# Redesigning an antibody against an ArsR family regulator

Our target is an ArsR family transcriptional regulator from a Candidatus Bathyarchaeota archaeon.

Here is the target, whose residues carry no prefix: MNKLQEEDVLISIEDILSSRGRVRILKLLLEQEELNISAIMHKCALNYSAVVYHLGKLVEAGLVKEKRFGKIRIFKIDKNNPVNILLSRVFESLNRIDSSEYKVNDRY

And here is the starting antibody Fv, numbered sequentially along its heavy (H:) and light (L:) chains: VH: QVQLVQSGAEVKKPGASVKVSCKASGYTSTPSDIHWVRQAPGQGLEWMGWIYPEEGWTNYAQKFQGRVTMTRDTSISTAYMELSRLRSDDTAVYYCARYISIWSGGEFTENVYWGQGTLVTVSS VL: DIQMTQSPSSLSASVGDRVTITCRASQSIEDILNWYQQKPGKAPKLLIYAASNLQSGVPSRFSGSGSGTDFTLTISSLQPEDFATYYCQQDFGIPTTFGQGTKVEIK

Modelled complex:
Amino acid sequence: MNKLQEEDVLISIEDILSSRGRVRILKLLLEQEELNISAIMHKCALNYSAVVYHLGKLVEAGLVKEKRFGKIRIFKIDKNNPVNILLSRVFESLNRIDSSEYKVNDRY
Amino acid sequence: QVQLVQSGAEVKKPGASVKVSCKASGYTSTPSDIHWVRQAPGQGLEWMGWIYPEEGWTNYAQKFQGRVTMTRDTSISTAYMELSRLRSDDTAVYYCARYISIWSGGEFTENVYWGQGTLVTVSS
Amino acid sequence: DIQMTQSPSSLSASVGDRVTITCRASQSIEDILNWYQQKPGKAPKLLIYAASNLQSGVPSRFSGSGSGTDFTLTISSLQPEDFATYYCQQDFGIPTTFGQGTKVEIK
Repeated sequence: MNKLQEEDVLISIEDILSSRGRVRILKLLLEQEELNISAIMHKCALNYSAVVYHLGKLVEAGLVKEKRFGKIRIFKIDKNNPVNILLSRVFESLNRIDSSEYKVNDRY
Repeated sequence: QVQLVQSGAEVKKPGASVKVSCKASGYTSTPSDIHWVRQAPGQGLEWMGWIYPEEGWTNYAQKFQGRVTMTRDTSISTAYMELSRLRSDDTAVYYCARYISIWSGGEFTENVYWGQGTLVTVSS
Repeated sequence: DIQMTQSPSSLSASVGDRVTITCRASQSIEDILNWYQQKPGKAPKLLIYAASNLQSGVPSRFSGSGSGTDFTLTISSLQPEDFATYYCQQDFGIPTTFGQGTKVEIK
């Protein structure tokens, strides 16, 4: 077990969720399980540097794993991480709220 | 170690097109963006767009949408920027820049390698 | 688009002075900000990446700080070779954008 996974368990949820860009990436990967970097850039409207930065933090936190096929980098949700299980439930619940007649009004 | 060599200076008439090349030398297996940035005489840096060479995906600044095309030939490690319907205010030095961003060992690092620039002069 | 505003547009300083250049983003870019140095007739050179990380080979008199919207480049003791124009760049959102530049002149 490498040192990164032990530290990731101790890192607070506030640190994981403290960035809009990182939350966008995490939410996307929870919905679609795995994507390459270019798909993440496109779907999150983030530049390469920002995506690499945030994916690095998500991998270090143990929420995302990287798979490489030559030059292609694939990032996948770690389904066994209990934080991912809980966050998936939160985002699914929020999607149901957004799809109802009653919506939370916020900043678009 | 990574070097970007651009094609030579060009003089064009209004209404013409220009295609600038940017050839990478030096070994790297790390995916990266190639950005195109121009600088008019006495002016600041203006981002034009980027291309992700592995998949050919491009993103252009709104100002240049419809006039710029960025392509690549991965077999010769070369990226291209073509600007059409040139105007006198397109006179500038055009740079390519390769952004290499890496997360390794809990650390983010970034290197940016610039080409030497290509002067494009648009005059009647 | 995320607008980057540098201040000042230009400054004059003596060798040995501490120089401070600021850059403000129109919305949070977290810490995904680069600083570049450009000398006349040359391509830009990366000095600082991710707001505060010094690029290899850049003298330690250069430092960067800030996060969110407000960022600072500092030259602790200005040298004759630091006469140049400095640019910030956000590389957080699409499209990437540059500040307008700050010209540093030696008195």

Every structure and outcome that follows is a computer prediction, with nothing measured at the bench.

## 1. H:S101D and L:I94N

We begin with H:S101D and L:I94N. H:Ser101, in CDR-H3, rests against Tyr48 and Val52 and hydrogen-bonds to Ser49, while L:Ile94, in CDR-L3, covers Ala45, Leu46 and Asn47.

The pair is predicted to be strongly deleterious, so the starting antibody remains our working design. No reliable bound structure emerges. Both replacements put polar groups against largely nonpolar side chains, which may be costly.

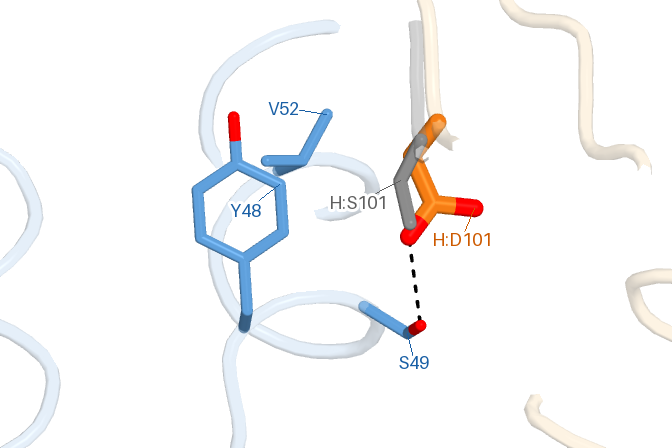
H:S101D beside Tyr48, Ser49 and Val52, with the old side chain gray, the new one orange and the target's residues blue. Dashes in these pictures mark polar contacts in a single prediction; the discussion ignores those that don't recur across predictions.

## 2. H:E54D

Next, H:E54D shortens a CDR-H2 glutamate that only grazes Lys71.

This is predicted to be neutral, and we keep the glutamate. The aspartate makes no lasting contact, suggesting that the original touch contributes little.

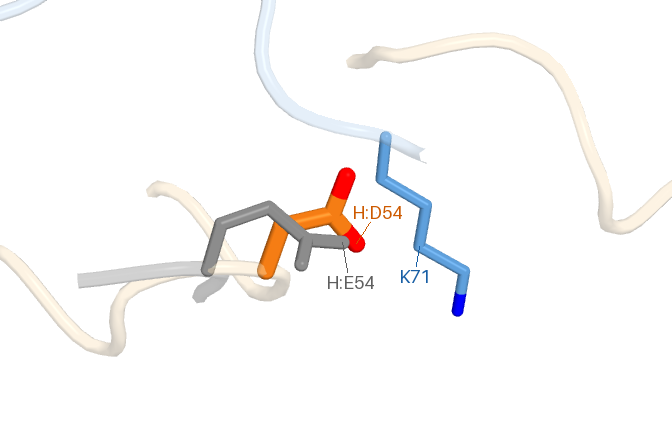
H:E54D near the target's Lys71.

## 3. H:E55L and L:E30N

Now take H:E55L with L:E30N. H:Glu55, in CDR-H2, hydrogen-bonds to Asn36 and Ser38. L:Glu30, in CDR-L1, bonds to Ser19, His54 and the backbone of Gly21.

The modelled interface deteriorates sharply, and the variant is dropped. Its placement is too uncertain to read contacts from. Leucine's side chain cannot hydrogen-bond, and asparagine gives up glutamate's charge, so either could be responsible.

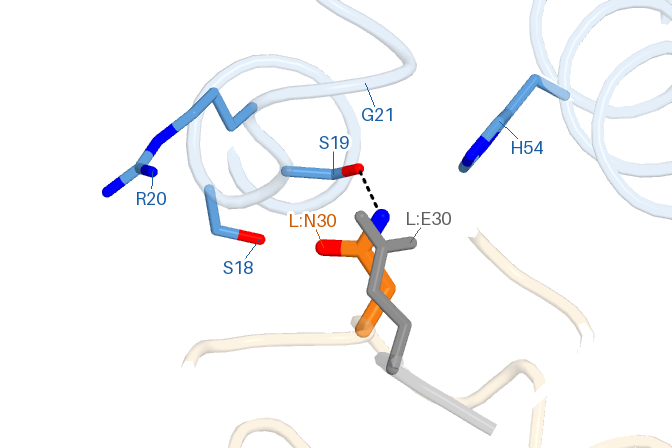
L:E30N with Ser19, Arg20, Gly21 and His54.

## 4. H:T28K and H:S29D

In CDR-H1, H:T28K and H:S29D replace two residues that have no stable hold on the target.

The computed result is essentially unchanged, and neither is retained. H:Asp29 forms a salt bridge with Lys71 and H:Pro31 settles against Tyr48, while H:Trp57 loses contact with Ser38. A peripheral salt bridge competes with water, which may be why it earns so little.

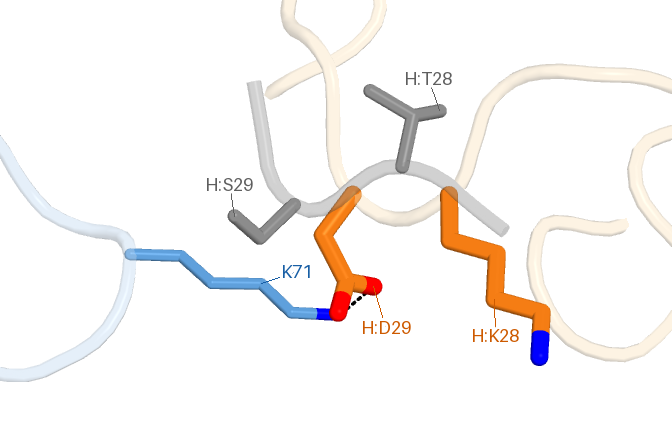
H:S29D and H:T28K, shown with Lys71.

## 5. H:I102E

H:I102E introduces a charge in CDR-H3, where isoleucine just brushes Val52.

The replacement is predicted to be harmless, but brings no gain and is left behind. Glutamate touches Val52 just as lightly, so this side chain probably stays mostly in solvent.

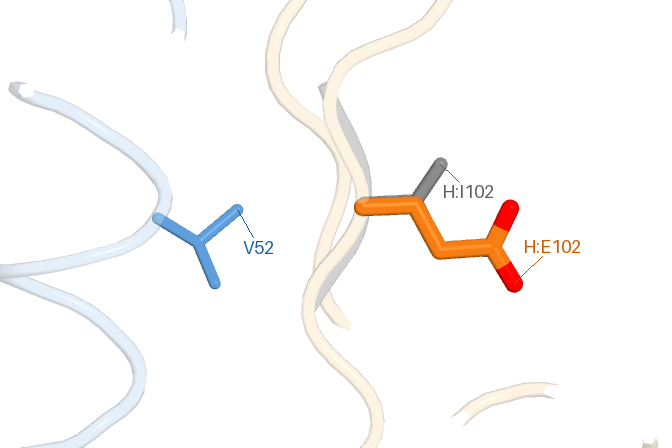
H:I102E next to Val52.

## 6. L:G93S

What about L:G93S? This CDR-L3 glycine hydrogen-bonds to Asn47 through its backbone.

The modelled interface holds steady, and glycine stays. Serine makes the same backbone bond, and its added side chain apparently neither helps nor intrudes.

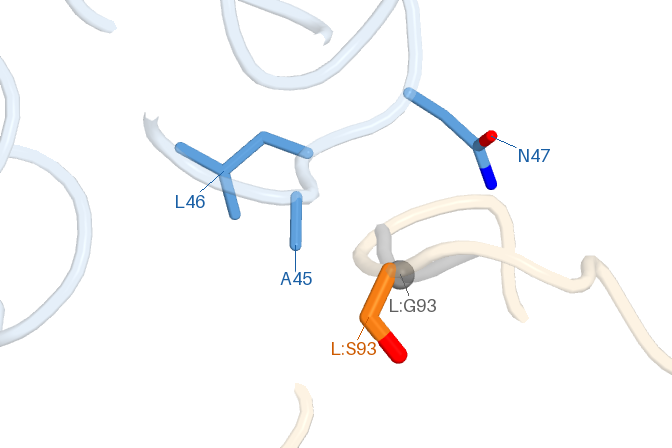
L:G93S alongside Ala45, Leu46 and Asn47.

## 7. H:S101W and H:I102F

H:S101W and H:I102F bring two aromatic rings into CDR-H3. The serine sits against Tyr48, Ser49 and Val52, and the isoleucine only skims Val52.

Together they are computed to be highly unfavorable, and we discard them. There is no trustworthy complex to inspect, but tryptophan may simply be too large for the space that serine occupies.

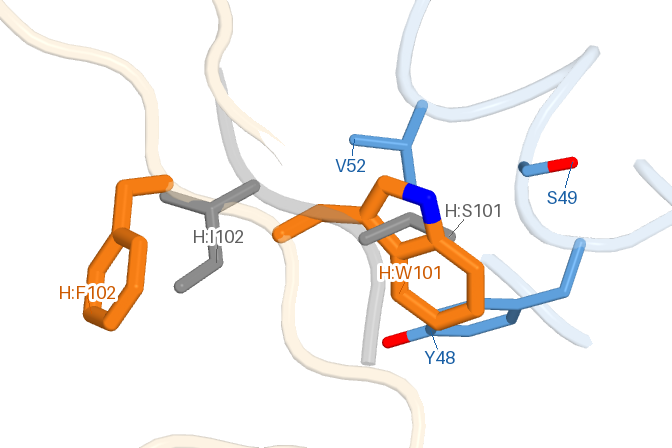
H:S101W and H:I102F with Tyr48, Ser49 and Val52.

## 8. H:E55I and L:I32V

Here H:E55I replaces the glutamate that bonds to Asn36 and Ser38, and L:I32V trims a CDR-L1 isoleucine lying against Ala50 and Tyr53.

This variant is predicted to be harmful, so the working design stands. H:Ile55 loses the hydrogen bonds and scarcely reaches Ser38. L:Val32 loses Tyr53 and only grazes Ser49 and Ala50. Both patches loosen, and we cannot say which matters more.

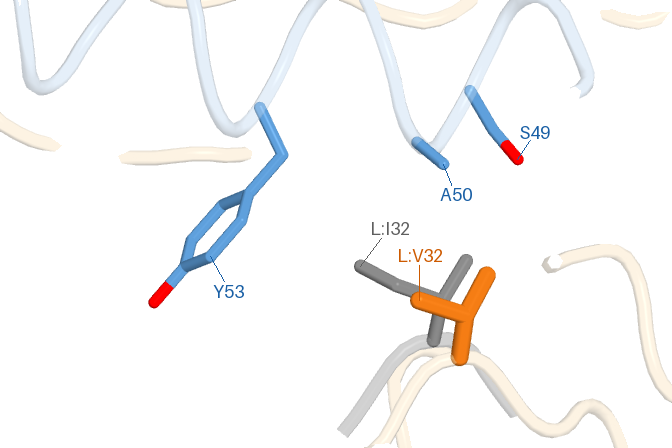
L:I32V facing Ser49, Ala50 and Tyr53.

## 9. H:S101D

Now H:S101D comes alone, again replacing the serine that contacts Tyr48, Ser49 and Val52.

It is computed to be unfavorable and is not kept. No dependable pose results, but burying a carboxylate beside tyrosine and valine is a plausible cost. Notice that the first variant fares worse still, which suggests that L:I94N does damage of its own there.

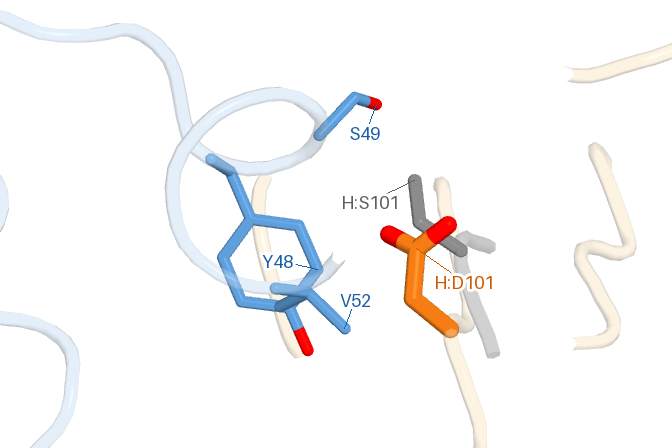
H:S101D among Tyr48, Ser49 and Val52.

## 10. H:T28Q

H:T28Q lengthens a CDR-H1 residue that has no persistent partner on the target.

The prediction is neutral, so threonine remains. A hydrogen bond to Lys71 appears, made through the glutamine's backbone. Once again, reaching this lysine seems to be worth little.

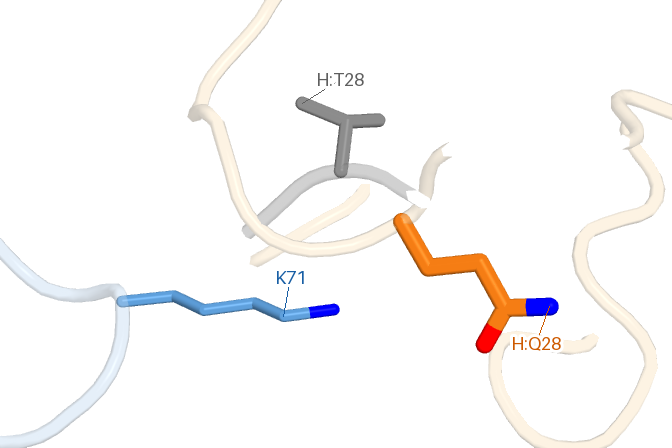
H:T28Q and the target's Lys71.

## 11. H:T28V and H:F108N

H:T28V changes that same threonine, while H:F108N removes a CDR-H3 ring that lies across Ser49, Val52 and Tyr53.

The combination is predicted to be very harmful, and we set it aside. The antibody can no longer be placed with confidence. Since position 28 tolerates other residues, the lost aromatic packing is the likelier cause, though no variant isolates it.

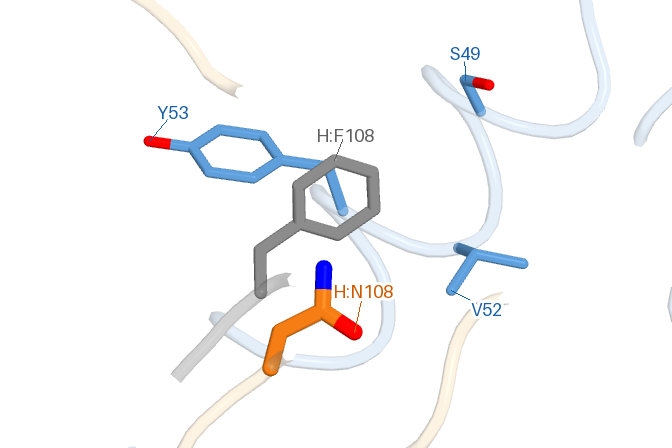
H:F108N with Ser49, Val52 and Tyr53.

## 12. H:P31W and L:E30H

Consider H:P31W with L:E30H. The CDR-H1 proline lightly touches Tyr48, and the glutamate bonds to Ser19, His54 and the Gly21 backbone.

The modelled interface deteriorates severely, and neither replacement survives. Without a credible structure, we can only guess: tryptophan may crowd its loop, or histidine may be a poor substitute for a carboxylate.

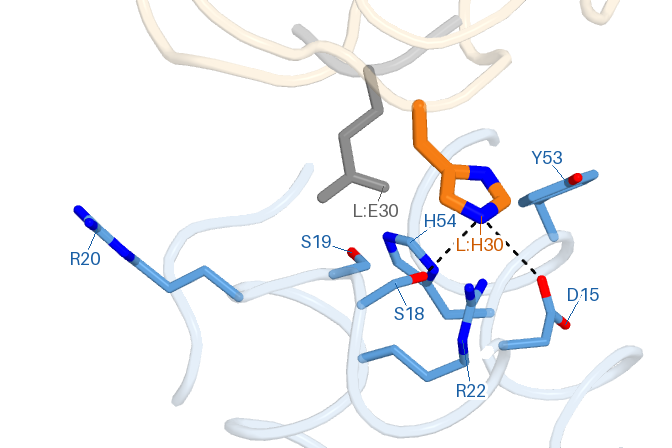
L:E30H amid target residues including Ser19, Arg20, Arg22 and His54.

## 13. H:W57Y

H:W57Y exchanges one aromatic residue for another in CDR-H2, where tryptophan leans on Ser38, Met41 and His42.

This is predicted to be beneficial, and it becomes the working design. Tyrosine keeps those contacts and adds a hydrogen bond to His42. Nearby, H:Tyr52 trades Ser38 for Ile37, and H:Glu55 gains packing against Asn36 and a bond to the Ser38 backbone. The gain probably comes from the hydroxyl, from a smaller ring letting its neighbors settle, or from both.

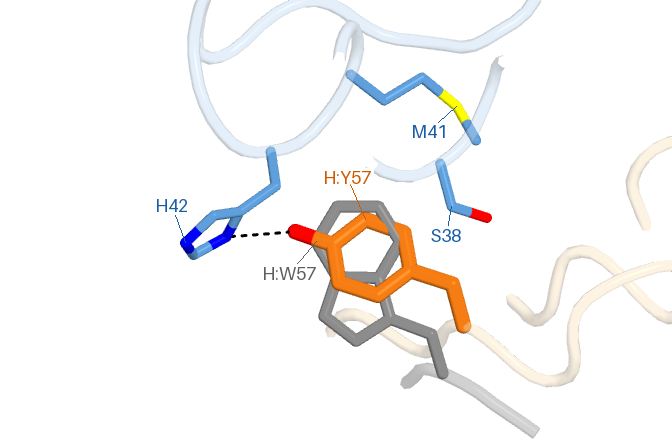
H:W57Y against Ser38, Met41 and His42.

## 14. H:S101P and L:I29T

Onto that design go H:S101P and L:I29T. The serine touches Tyr48 and Val52 and bonds to Ser49, whereas the CDR-L1 isoleucine has no regular target contact.

The modelled interface improves, and both replacements join the working design. H:Pro101 gives up the hydrogen bond but nestles against Tyr48, Ser49 and Val52, while L:Thr29 still has no steady partner. Elsewhere, H:Pro31 meets Arg73 but loses a backbone bond to Tyr48, and L:Asp91 gains a backbone bond to Asn47. H:Phe108 leaves Val52, and L:Asp31 loses its bond to Tyr53.

Proline is compact and uncharged, unlike tryptophan or aspartate respectively, and may also stiffen the loop. Still, we cannot divide the credit between the two replacements.

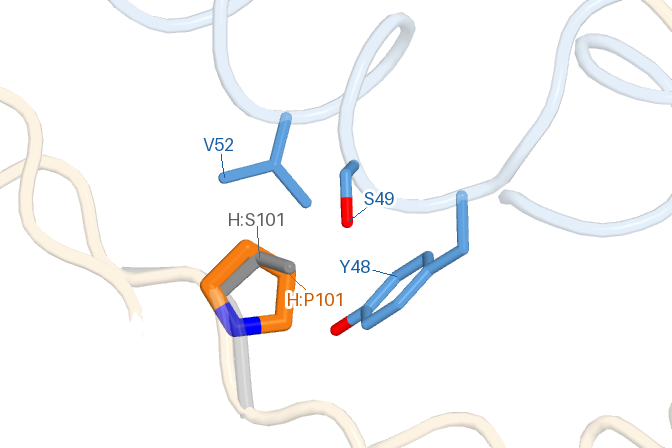
H:S101P beside Tyr48, Ser49 and Val52.

## 15. L:E30D

L:E30D shortens the glutamate that now bonds to Ser19, His54 and the backbones of Arg20 and Gly21.

The effect is predicted to be neutral, and glutamate is retained. Aspartate preserves the bonds to His54 and the backbone, and touches Ser19 without bonding to it. Farther away, H:Pro31 loses Arg73 and H:Trp103 loses a bond to Glu60. The carboxylate may matter more than its reach, although asparagine and histidine appear here only alongside other replacements.

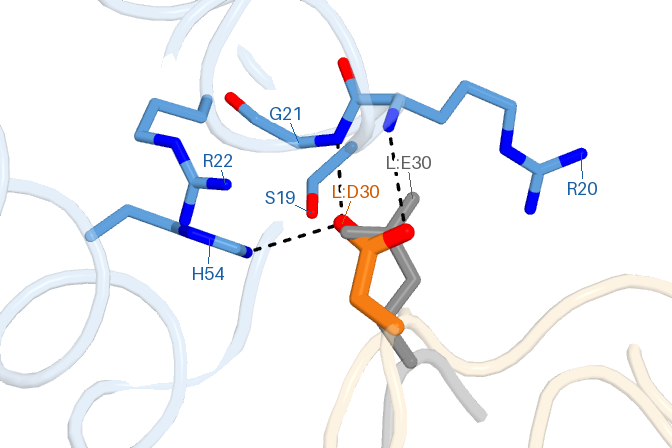
L:E30D with Ser19, Arg20, Gly21 and His54.

## What the target asks of a binder

The best design carries H:W57Y, H:S101P and L:I29T, and is computed to be far more favorable than the start, with a confidently modelled interface.

Here is its sequence: VH: QVQLVQSGAEVKKPGASVKVSCKASGYTSTPSDIHWVRQAPGQGLEWMGWIYPEEGYTNYAQKFQGRVTMTRDTSISTAYMELSRLRSDDTAVYYCARYIPIWSGGEFTENVYWGQGTLVTVSS VL: DIQMTQSPSSLSASVGDRVTITCRASQSTEDILNWYQQKPGKAPKLLIYAASNLQSGVPSRFSGSGSGTDFTLTISSLQPEDFATYYCQQDFGIPTTFGQGTKVEIK

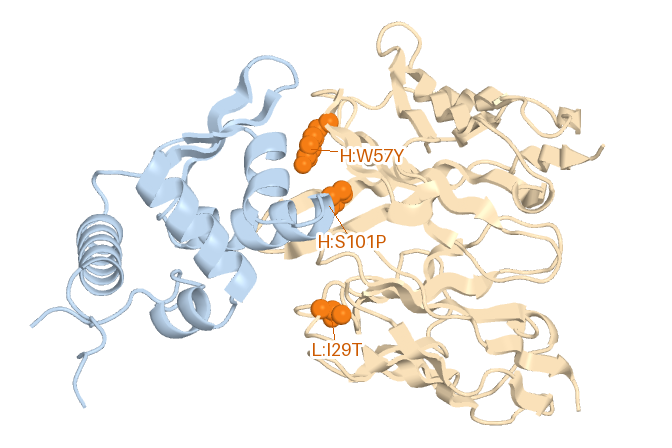
The whole final complex, with the target pale blue, the binder pale orange and the side chains that differ from the start as orange spheres.

So what should you take away? The predictions favor a compact, uncharged residue at H:101 against Tyr48 and Val52, and at H:57 a ring that covers Met41 while hydrogen-bonding to His42. They also appear to favor keeping nonpolar side chains at H:Phe108 and L:Ile32 around Tyr53, and at L:Ile94 against Leu46, with carboxylates at H:55 and L:30 to accept hydrogen bonds. That evidence comes mostly from paired replacements.

Other modelled contacts go untested. H:Trp103 lies along the helix from Tyr53 to Glu60, H:Asp33 and H:Tyr52 meet Tyr48, and H:Trp50, H:Glu110 and CDR-L3 supply hydrogen bonds around Asn47 and Ser49.

Extra contacts with Lys71 bring no predicted gain. Above all, the predictions argue against a negative charge at H:101, and probably against bulk there, shrinking the residues around Tyr53, or removing either of those two carboxylates.